Tuning a minibinder against a bacterial eL8/eL30-family protein

The target is a bacterial protein containing a ribosomal protein eL8/eL30/eS12/Gadd45 domain, and the sequence used here may cover only that domain. The binder is a helical miniprotein of 82 residues.

Target sequence: MKTEKVKSLLHLAQKGRMLEVGKTAVLILIKRKKAALVIVALDSSEKLKREVELECRRFSIPLYLFGSKDQLGEILGRDEVAVIAVSNKNLASELKKYLL

Starting binder: DSEEAEERFRRAVQLAFAVIGRYRREPRSGSSDESIRRFLIRLQRILRDLAENFLDDPDMAEDYEVLMKMLESVLEELEEAQ

The two are predicted to dock like this:
Amino acid sequence: MKTEKVKSLLHLAQKGRMLEVGKTAVLILIKRKKAALVIVALDSSEKLKREVELECRRFSIPLYLFGSKDQLGEILGRDEVAVIAVSNKNLASELKKYLL
Amino acid sequence: DSEEAEERFRRAVQLAFAVIGRYRREPRSGSSDESIRRFLIRLQRILRDLAENFLDDPDMAEDYEVLMKMLESVLEELEEAQ
């Protein structure tokens, strides 16, 4: 049930063009102060996790570990996805309810 | 048909997030709140009419339900400000 809510909210973010996928795009969104929430797959490399965590801490962006690279890829209609960012604050607030 | 309904749904999603973003950015005022309220009510009506074309797809039905709940949440906030 909670996974289904996260799936639907990520679909909505994608449909609304409020989702950035991949390390480069996510770091740009964070540095431009436009990221509302960041999700990192649990099986992402430790190097990726550290780099994204550092930038999220610098800009006070909430970061959550959720799912696997395969799961995030499947949700978004892509191959493996290690990191994503949501730019809409209202959608991010709803997502937080299910990511704890 | 279902392809047309899906595209209309995608556009409705884009409009929903644009209006919600406008609501969050603009200072609260009677005229701004009323404009946003009317648009959200109309958008919910459009989404309900579209739902007849896609609710036997469980992924689309779940996305619809989540979006409608988000719009209802904003409408409730607009009512609480009175």
């Amino acid at each position: 049930m909670k996974t289904e809510k996260v799936k639907s909210l990520l679909h909505l973010a994608q449909k609304g063009r409020m989702l950035e996928v991949g390390k480069t795009a996510v770091l740009i969104l964070i540095k431009r102060k436009k990221a509302a929430l960041v999700i990192v797959a649990l099986d992402s490399s430790e190097k990726l996790k550290r780099e994204v965590e550092l930038e999220c801490r610098r800009f006070s962006i909430p970061l959550y570990l959720f799912g696997s690279k395969d799961q995030l890829g499947e949700i978004l209609g892509r191959d493996e996805v290690a990191v994503i960012a949501v730019s809409n604050k209202n959608l991010a607030s709803e997502l937080k309810k299910y990511l704890l | 048909d279902s392809e047309e309904a899906e595209e209309r749904f995608r556009r409705a999603v884009q409009l929903a997030f644009a209006v919600i973003g406008r609501y969050r950015r603009e200072p609260r005022s009677g005229s701004s709140d009323e404009s946003i309220r009317r648009f959200l009510i109309r958008l919910q009506r459009i989404l309900r009419d579209l739902a007849e074309n896609f609710l036997d797809d469980p992924d689309m039905a779940e996305d619809y339900e989540v979006l409608m709940k988000m719009l209802e949440s904003v409408l409730e906030e607009l009512e609480e400000a009175q």

The site spans two parts of the target. One runs from Lys5 along a helix to Gly16, then into a loop at Arg17 and Met18. The other includes Asn88 and the helical residues Asn90, Leu91, Glu94 and Lys97. Every structure and binding change described here is computed by a model, and none is measured.

At the start, the binder's first helix rests Phe9 and Arg10 on the target's Lys15, Val13 on Leu12, Gln14 on Gly16, and Phe17 on Leu12, Met18 and Leu91. Its third helix meets the target's Lys7, Ser8, His11, Leu12 and Lys15. Each candidate is made from the running best and compared with it.

E62R probably makes no difference to binding. Glu62, on the binder's third helix, only grazes the target's Glu4 and Ser8, and arginine grazes just Ser8. With so little contact, even a charge reversal seems to matter little. The starting design stays the running best.

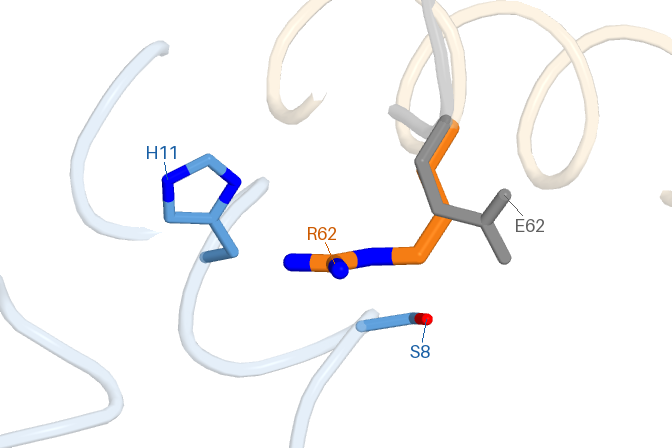
E62R near the target's Ser8 and His11, with the old side chain in gray, the new one in orange and target residues in blue. These views use one predicted model apiece and draw its polar contacts as dashes; the text follows the consensus of the predictions, so the two can differ.

Per the model, F17V+S73D probably boosts affinity for the target. The smaller Val17 gives up phenylalanine's contact with the target's Leu12, keeps Met18 and Leu91, and adds packing and a backbone hydrogen bond with Asn90. Losing the ring may let the first helix settle closer there. Position 73, on the third helix, has no lasting contact as either serine or aspartate, though neither swap is tested alone. Both are carried forward.

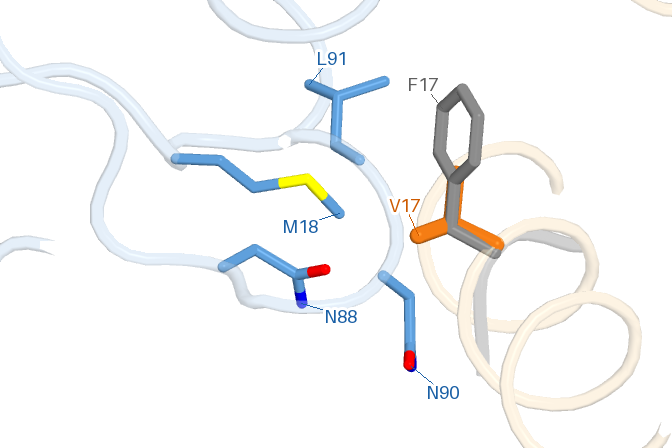
F17V beside the target's Met18, Asn88, Asn90 and Leu91.

The L50A variant is predicted to lose a great deal of affinity. Leu50 sits on the binder's second helix without steady contact with the target, yet with alanine the model finds no convincing bound arrangement. Perhaps the leucine supports the binder's own fold, which a lone methyl group would do poorly. Leu50 stays.

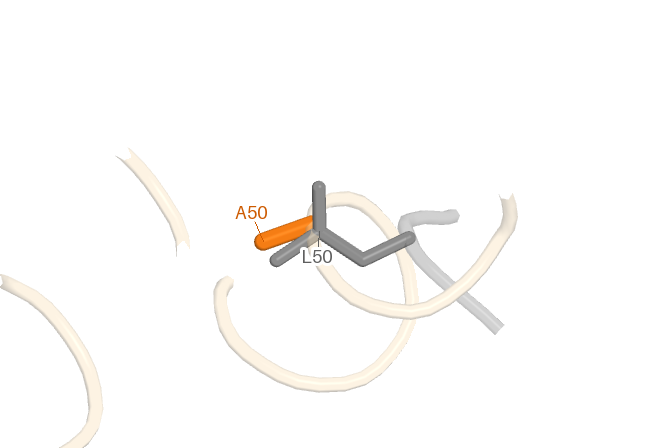
L50A, with no target residue close enough to draw.

If V13I+D63T+V66Y is tested, it should come out far ahead of the running best. Ile13 extends valine's reach from the target's Leu12 to Lys15 and Gly16. Thr63 keeps aspartate's hydrogen bond to His11 but packs against Lys15 instead of His11. Tyr66 retains valine's contacts with Ser8 and Leu12 and adds His11.

Nearby, the binder's Asp59 gains a salt bridge to the target's Lys15 and Glu62 settles against His11, while Phe9 leaves Leu12 and Lys15, and Arg10 stops packing on Lys15. The larger side chains at 13 and 66 plausibly cover the target helix better, but the credit belongs to the trio, which enters the running best.

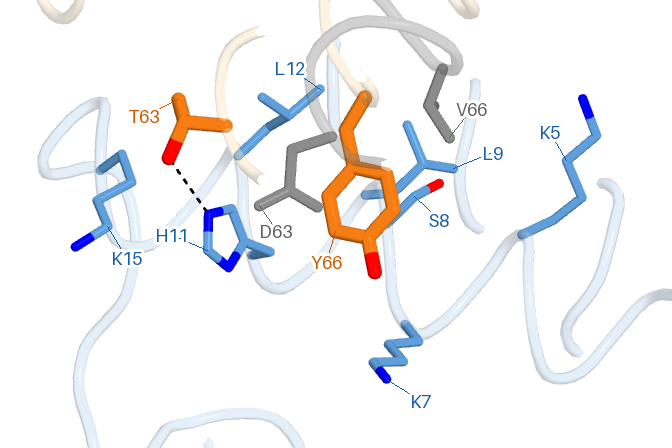
V66Y and D63T along the target helix, including Ser8, His11, Leu12 and Lys15.

With D59S, predicted target binding is greatly diminished. Asp59, on the binder's third helix, pairs with the target's Lys15, and the serine variant has no reliable docked position. Serine is shorter and uncharged, so this lone swap suggests that the salt bridge is an anchor. Asp59 is kept.

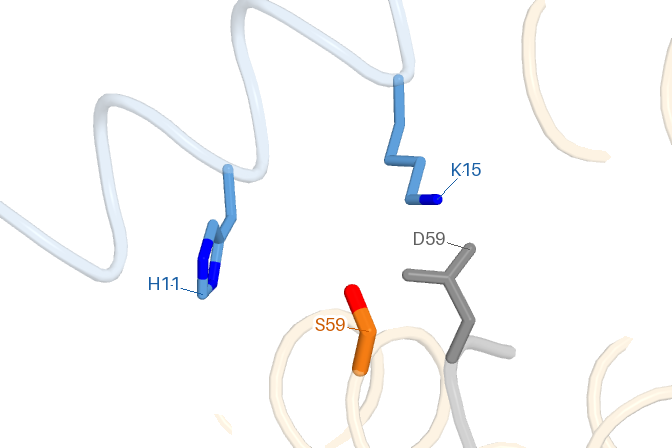
D59S near the target's His11 and Lys15.

I13P+Y66A probably impairs binding severely, and the model cannot place the binder with confidence. Ile13 covers the target's Leu12, Lys15 and Gly16, while Tyr66 covers Ser8, His11 and Leu12. Proline tends to disrupt a helix and alanine removes the whole aromatic ring, so either could be responsible. Neither is adopted.

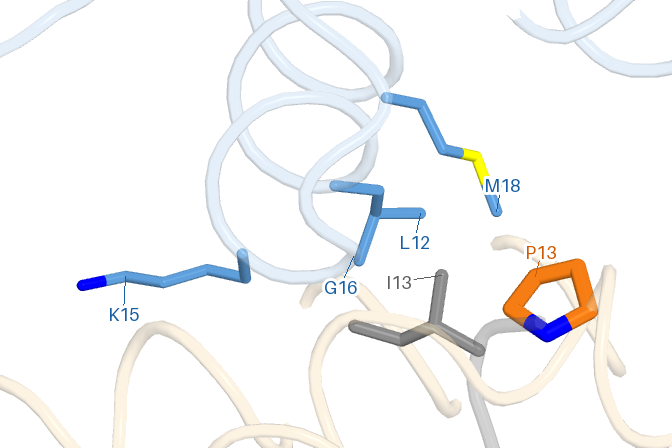
I13P laid onto the earlier pose, by the target's Leu12, Lys15, Gly16 and Met18.

Per the model, R10Q+E62Y probably lowers affinity sharply. The binder's Arg10 hydrogen-bonds to the backbone of the target's Lys15 and lies against Gly16 and Arg17, despite sharing the latter's charge. Gln10 touches only Arg17, with a hydrogen bond. Tyr62 keeps glutamate's contact with His11 and adds packing and a hydrogen bond at Ser8.

The binder's Met60, Thr63 and Tyr66 pick up the target's Lys15, Leu12 and Leu9, respectively. However, Val17 loses Met18, Thr63 loses its hydrogen bond to His11, and Tyr66 slips off His11. The new contacts seem to come at the expense of more useful ones, and the pair is dropped.

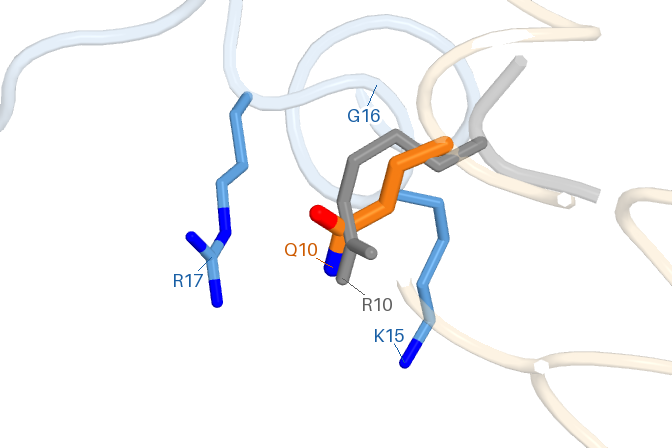
R10Q beside the target's Lys15, Gly16 and Arg17.

The R24Q variant is expected to lose much of its affinity. Arg24, on the binder's first helix, forms a salt bridge with the target's Glu94, and with neutral glutamine no dependable complex emerges. That attraction apparently outweighs any repulsion from the target's nearby Lys97. Arg24 remains.

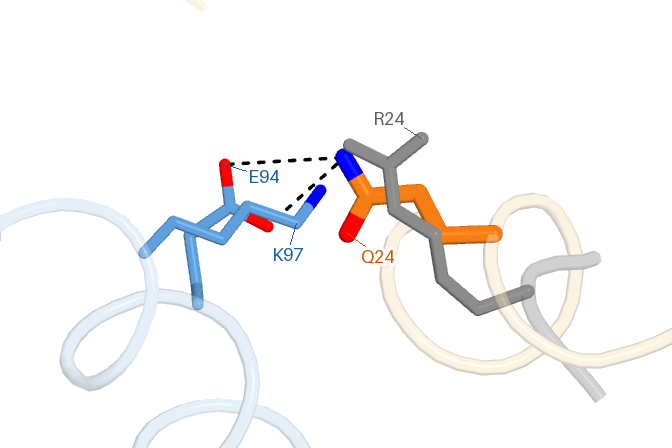
R24Q facing the target's Glu94 and Lys97.

If F9L is tested, it should come out ahead of the running best. Phe9, on the binder's first helix, no longer touches the target steadily, and leucine does not either. The contacts leave this gain unexplained, but the swap is carried forward.

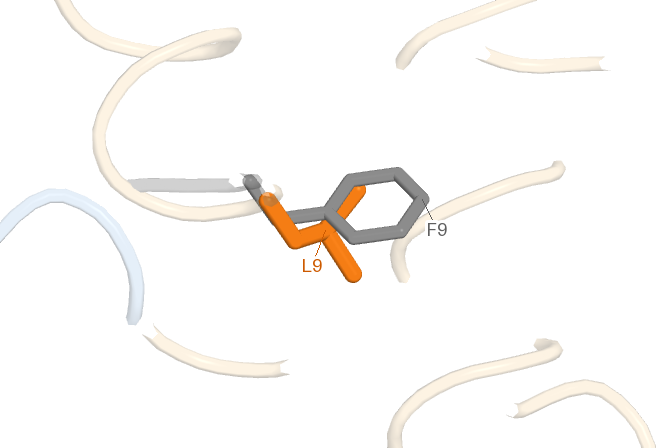
F9L, with no target residue within drawing range.

For V17M+R24Q, modelled target binding is strongly diminished. Met17 keeps valine's contacts with the target's Met18, Asn90 and Leu91, and makes a backbone hydrogen bond to Asn90 that Val17 lacks in the running best. Gln24 reaches Glu94, but with a hydrogen bond in place of the salt bridge. Since R24Q is costly alone, this says little about methionine. Both swaps are discarded.

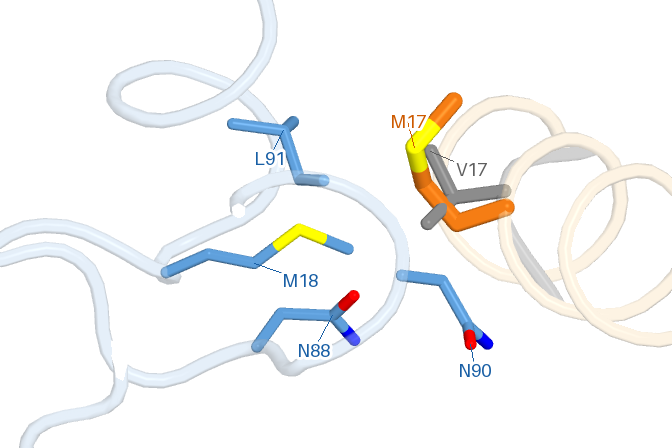
V17M among the target's Met18, Asn88, Asn90 and Leu91.

V17E+I20W+L67K probably impairs binding badly, leaving no trustworthy docked structure. Glutamate puts a charge where Val17 meets the target's greasy Met18 and Leu91. Tryptophan adds bulk where Ile20 just brushes Glu94, and lysine adds a charge where Leu67 skims Leu12. Any of these could be to blame, and the running best is unchanged.

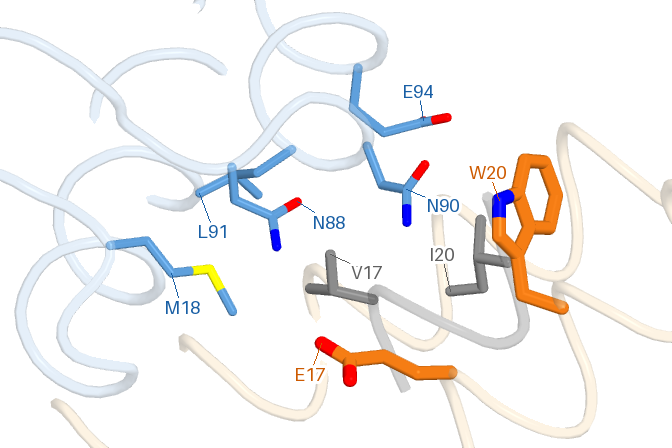
V17E and I20W laid onto the earlier pose, near the target's Met18, Asn90, Leu91 and Glu94.

Per the model, Q14M+D73L probably lowers affinity for the target. Met14 still packs against the target's Met18 but cannot make glutamine's hydrogen bond to the Gly16 backbone. Asp73, which by now forms a salt bridge with the target's Lys5, becomes a leucine that hardly reaches it. Each swap removes a polar interaction, a likely source of the loss, and neither is kept.

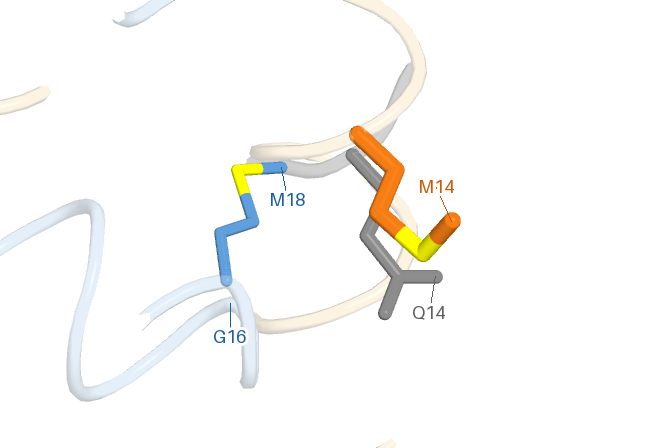
Q14M next to the target's Gly16 and Met18.

The E62L+M68I variant is predicted to gain affinity. Leu62 touches the target's His11 more lightly than glutamate does, and position 68, also on the third helix, has no steady contact before or after. The binder's Met70, though, now packs against the target's Leu9. A small adjustment of the helix may explain the gain, which cannot be assigned to either swap. This becomes the running best.

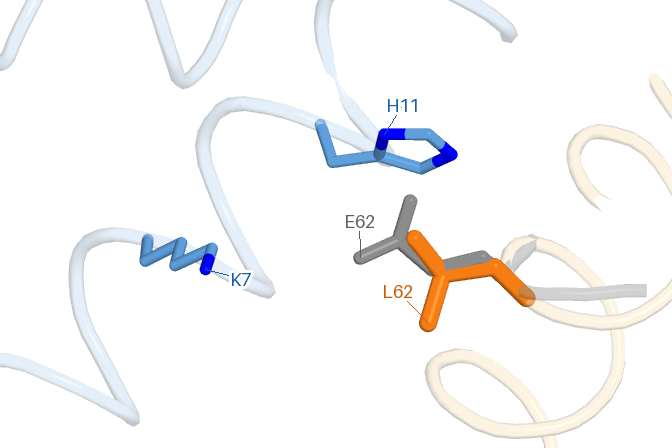
E62L near the target's Lys7 and His11.

If R24Q+L75I is tested, it should fall far behind the running best. The model gives it no credible binding position. Leu75, on the binder's third helix, has no regular contact with the target, whereas Arg24 supplies the bridge to Glu94. Losing that bridge could suffice, so isoleucine's effect is unknown. The pair is set aside.

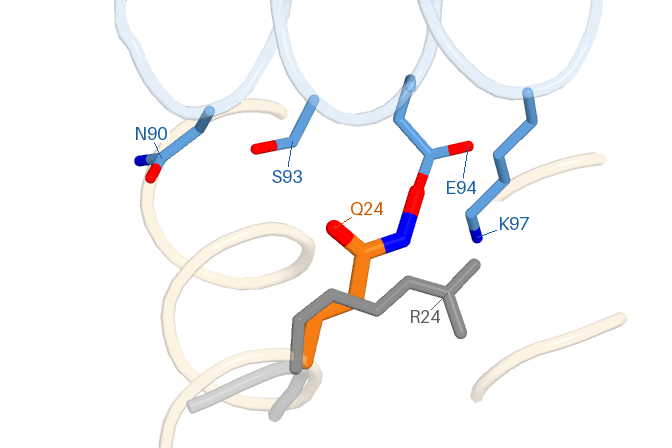
R24Q with the target's Asn90, Ser93, Glu94 and Lys97.

With I13M+G21S+L67V, computed target binding is heavily diminished, and the docking becomes uncertain. Flexible methionine replaces the branched Ile13 against the target's Leu12, Lys15 and Gly16. Serine adds a side chain where Gly21 grazes Asn90, and valine shortens Leu67 beside Leu12. Together they may spoil a close fit, though their effects cannot be separated. None is retained.

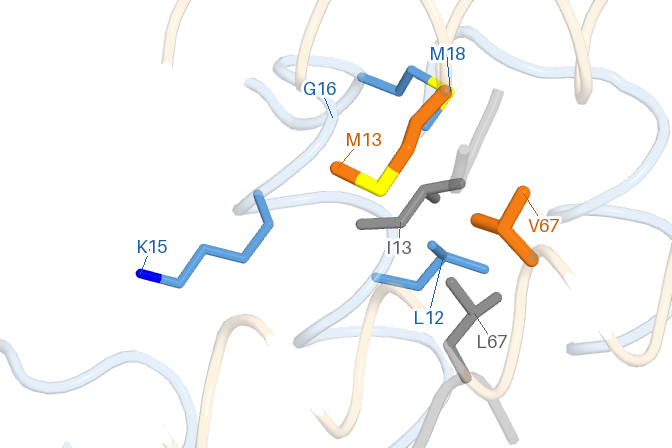
I13M and L67V around the target's Leu12, Lys15, Gly16 and Met18.

R8F+R24Q+M60Q probably weakens binding greatly, with no well-defined complex predicted. The binder's Arg8, on the first helix, and Met60, on the third, make no sustained contact with the target. The missing bridge from Arg24 to the target's Glu94 is again the simplest explanation, and the running best stands.

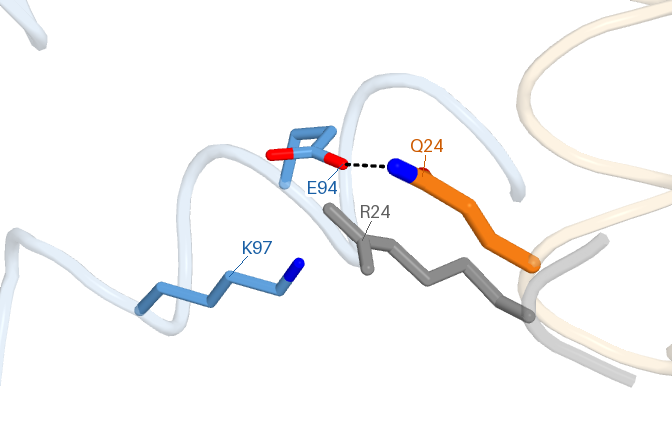
R24Q beside the target's Glu94 and Lys97.

Per the model, R24Q+L55R probably cuts affinity steeply. Position 55 lies in a binder loop and stays clear of the target as leucine or arginine. Gln24 hydrogen-bonds to the target's Glu94, yet the result is poor, which suggests that a neutral partner is no substitute for arginine's charge. These swaps are left behind.

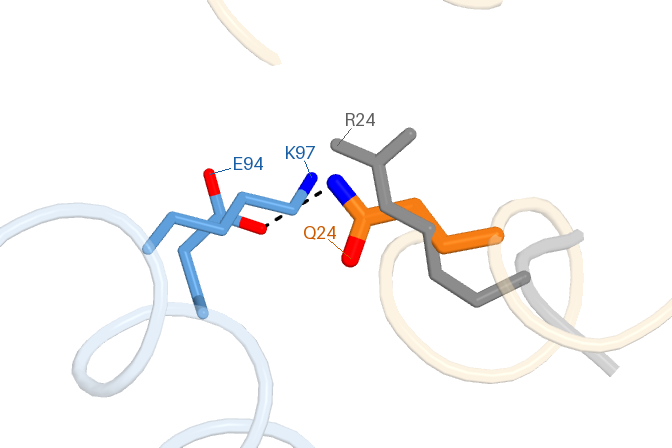
R24Q opposite the target's Glu94 and Lys97.

The I20L+M60Q variant is expected to lose affinity by a wide margin. Leu20 packs against the target's Glu94 just as isoleucine does, and position 60 has no steady contact either way. The binder even gains a backbone hydrogen bond from Val17 to the target's Asn90, and packing of Leu67 on Leu12. The contacts do not account for the loss, and neither swap is kept.

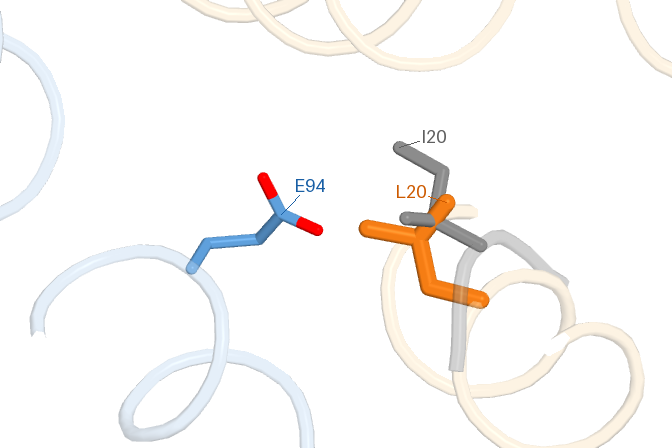
I20L against the target's Glu94.

The overall best is the candidate that added E62L+M68I. It carries F9L+V13I+F17V+E62L+D63T+V66Y+M68I+S73D, has a confidently modelled interface, and is predicted to bind far better than the start.

Final binder: DSEEAEERLRRAIQLAVAVIGRYRREPRSGSSDESIRRFLIRLQRILRDLAENFLDDPDMALTYEYLIKMLEDVLEELEEAQ

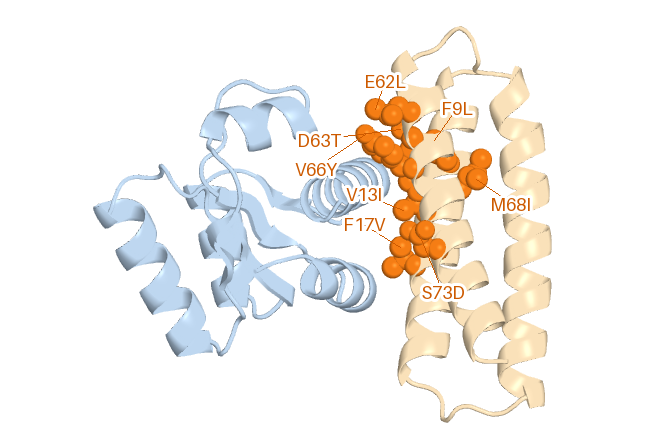
The whole final complex, with the target in pale blue, the binder in pale orange and side chains that differ from the start as orange spheres.

The predictions favor a nonpolar center flanked by matched charges. The binder's Ile13, Tyr66 and Met70 gather around the target's Leu12, with the tyrosine also covering Ser8 and His11 and the methionine reaching Leu9. A compact Val17 suits the target's Met18, Asn90 and Leu91, and Ile20 rests on Glu94. The clearest charge preferences, each backed by a single swap, are a positive Arg24 for the target's Glu94 and a negative Asp59 for its Lys15.

Around these, the favored design pairs Asp73 with the target's Lys5, lays Arg10 along Gly16 and Arg17, and makes hydrogen bonds from Gln14 to the Gly16 backbone, Thr63 to His11 and Arg25 to Asn90. The evidence for these is less direct, coming from combined swaps or the modelled structure alone.

The predictions argue against neutralizing position 24 or 59 and, more tentatively, against proline in the first helix, trimming Tyr66 or placing charges in the nonpolar patch. They also favor keeping the binder's Leu50, a reminder that a residue can matter without touching the target.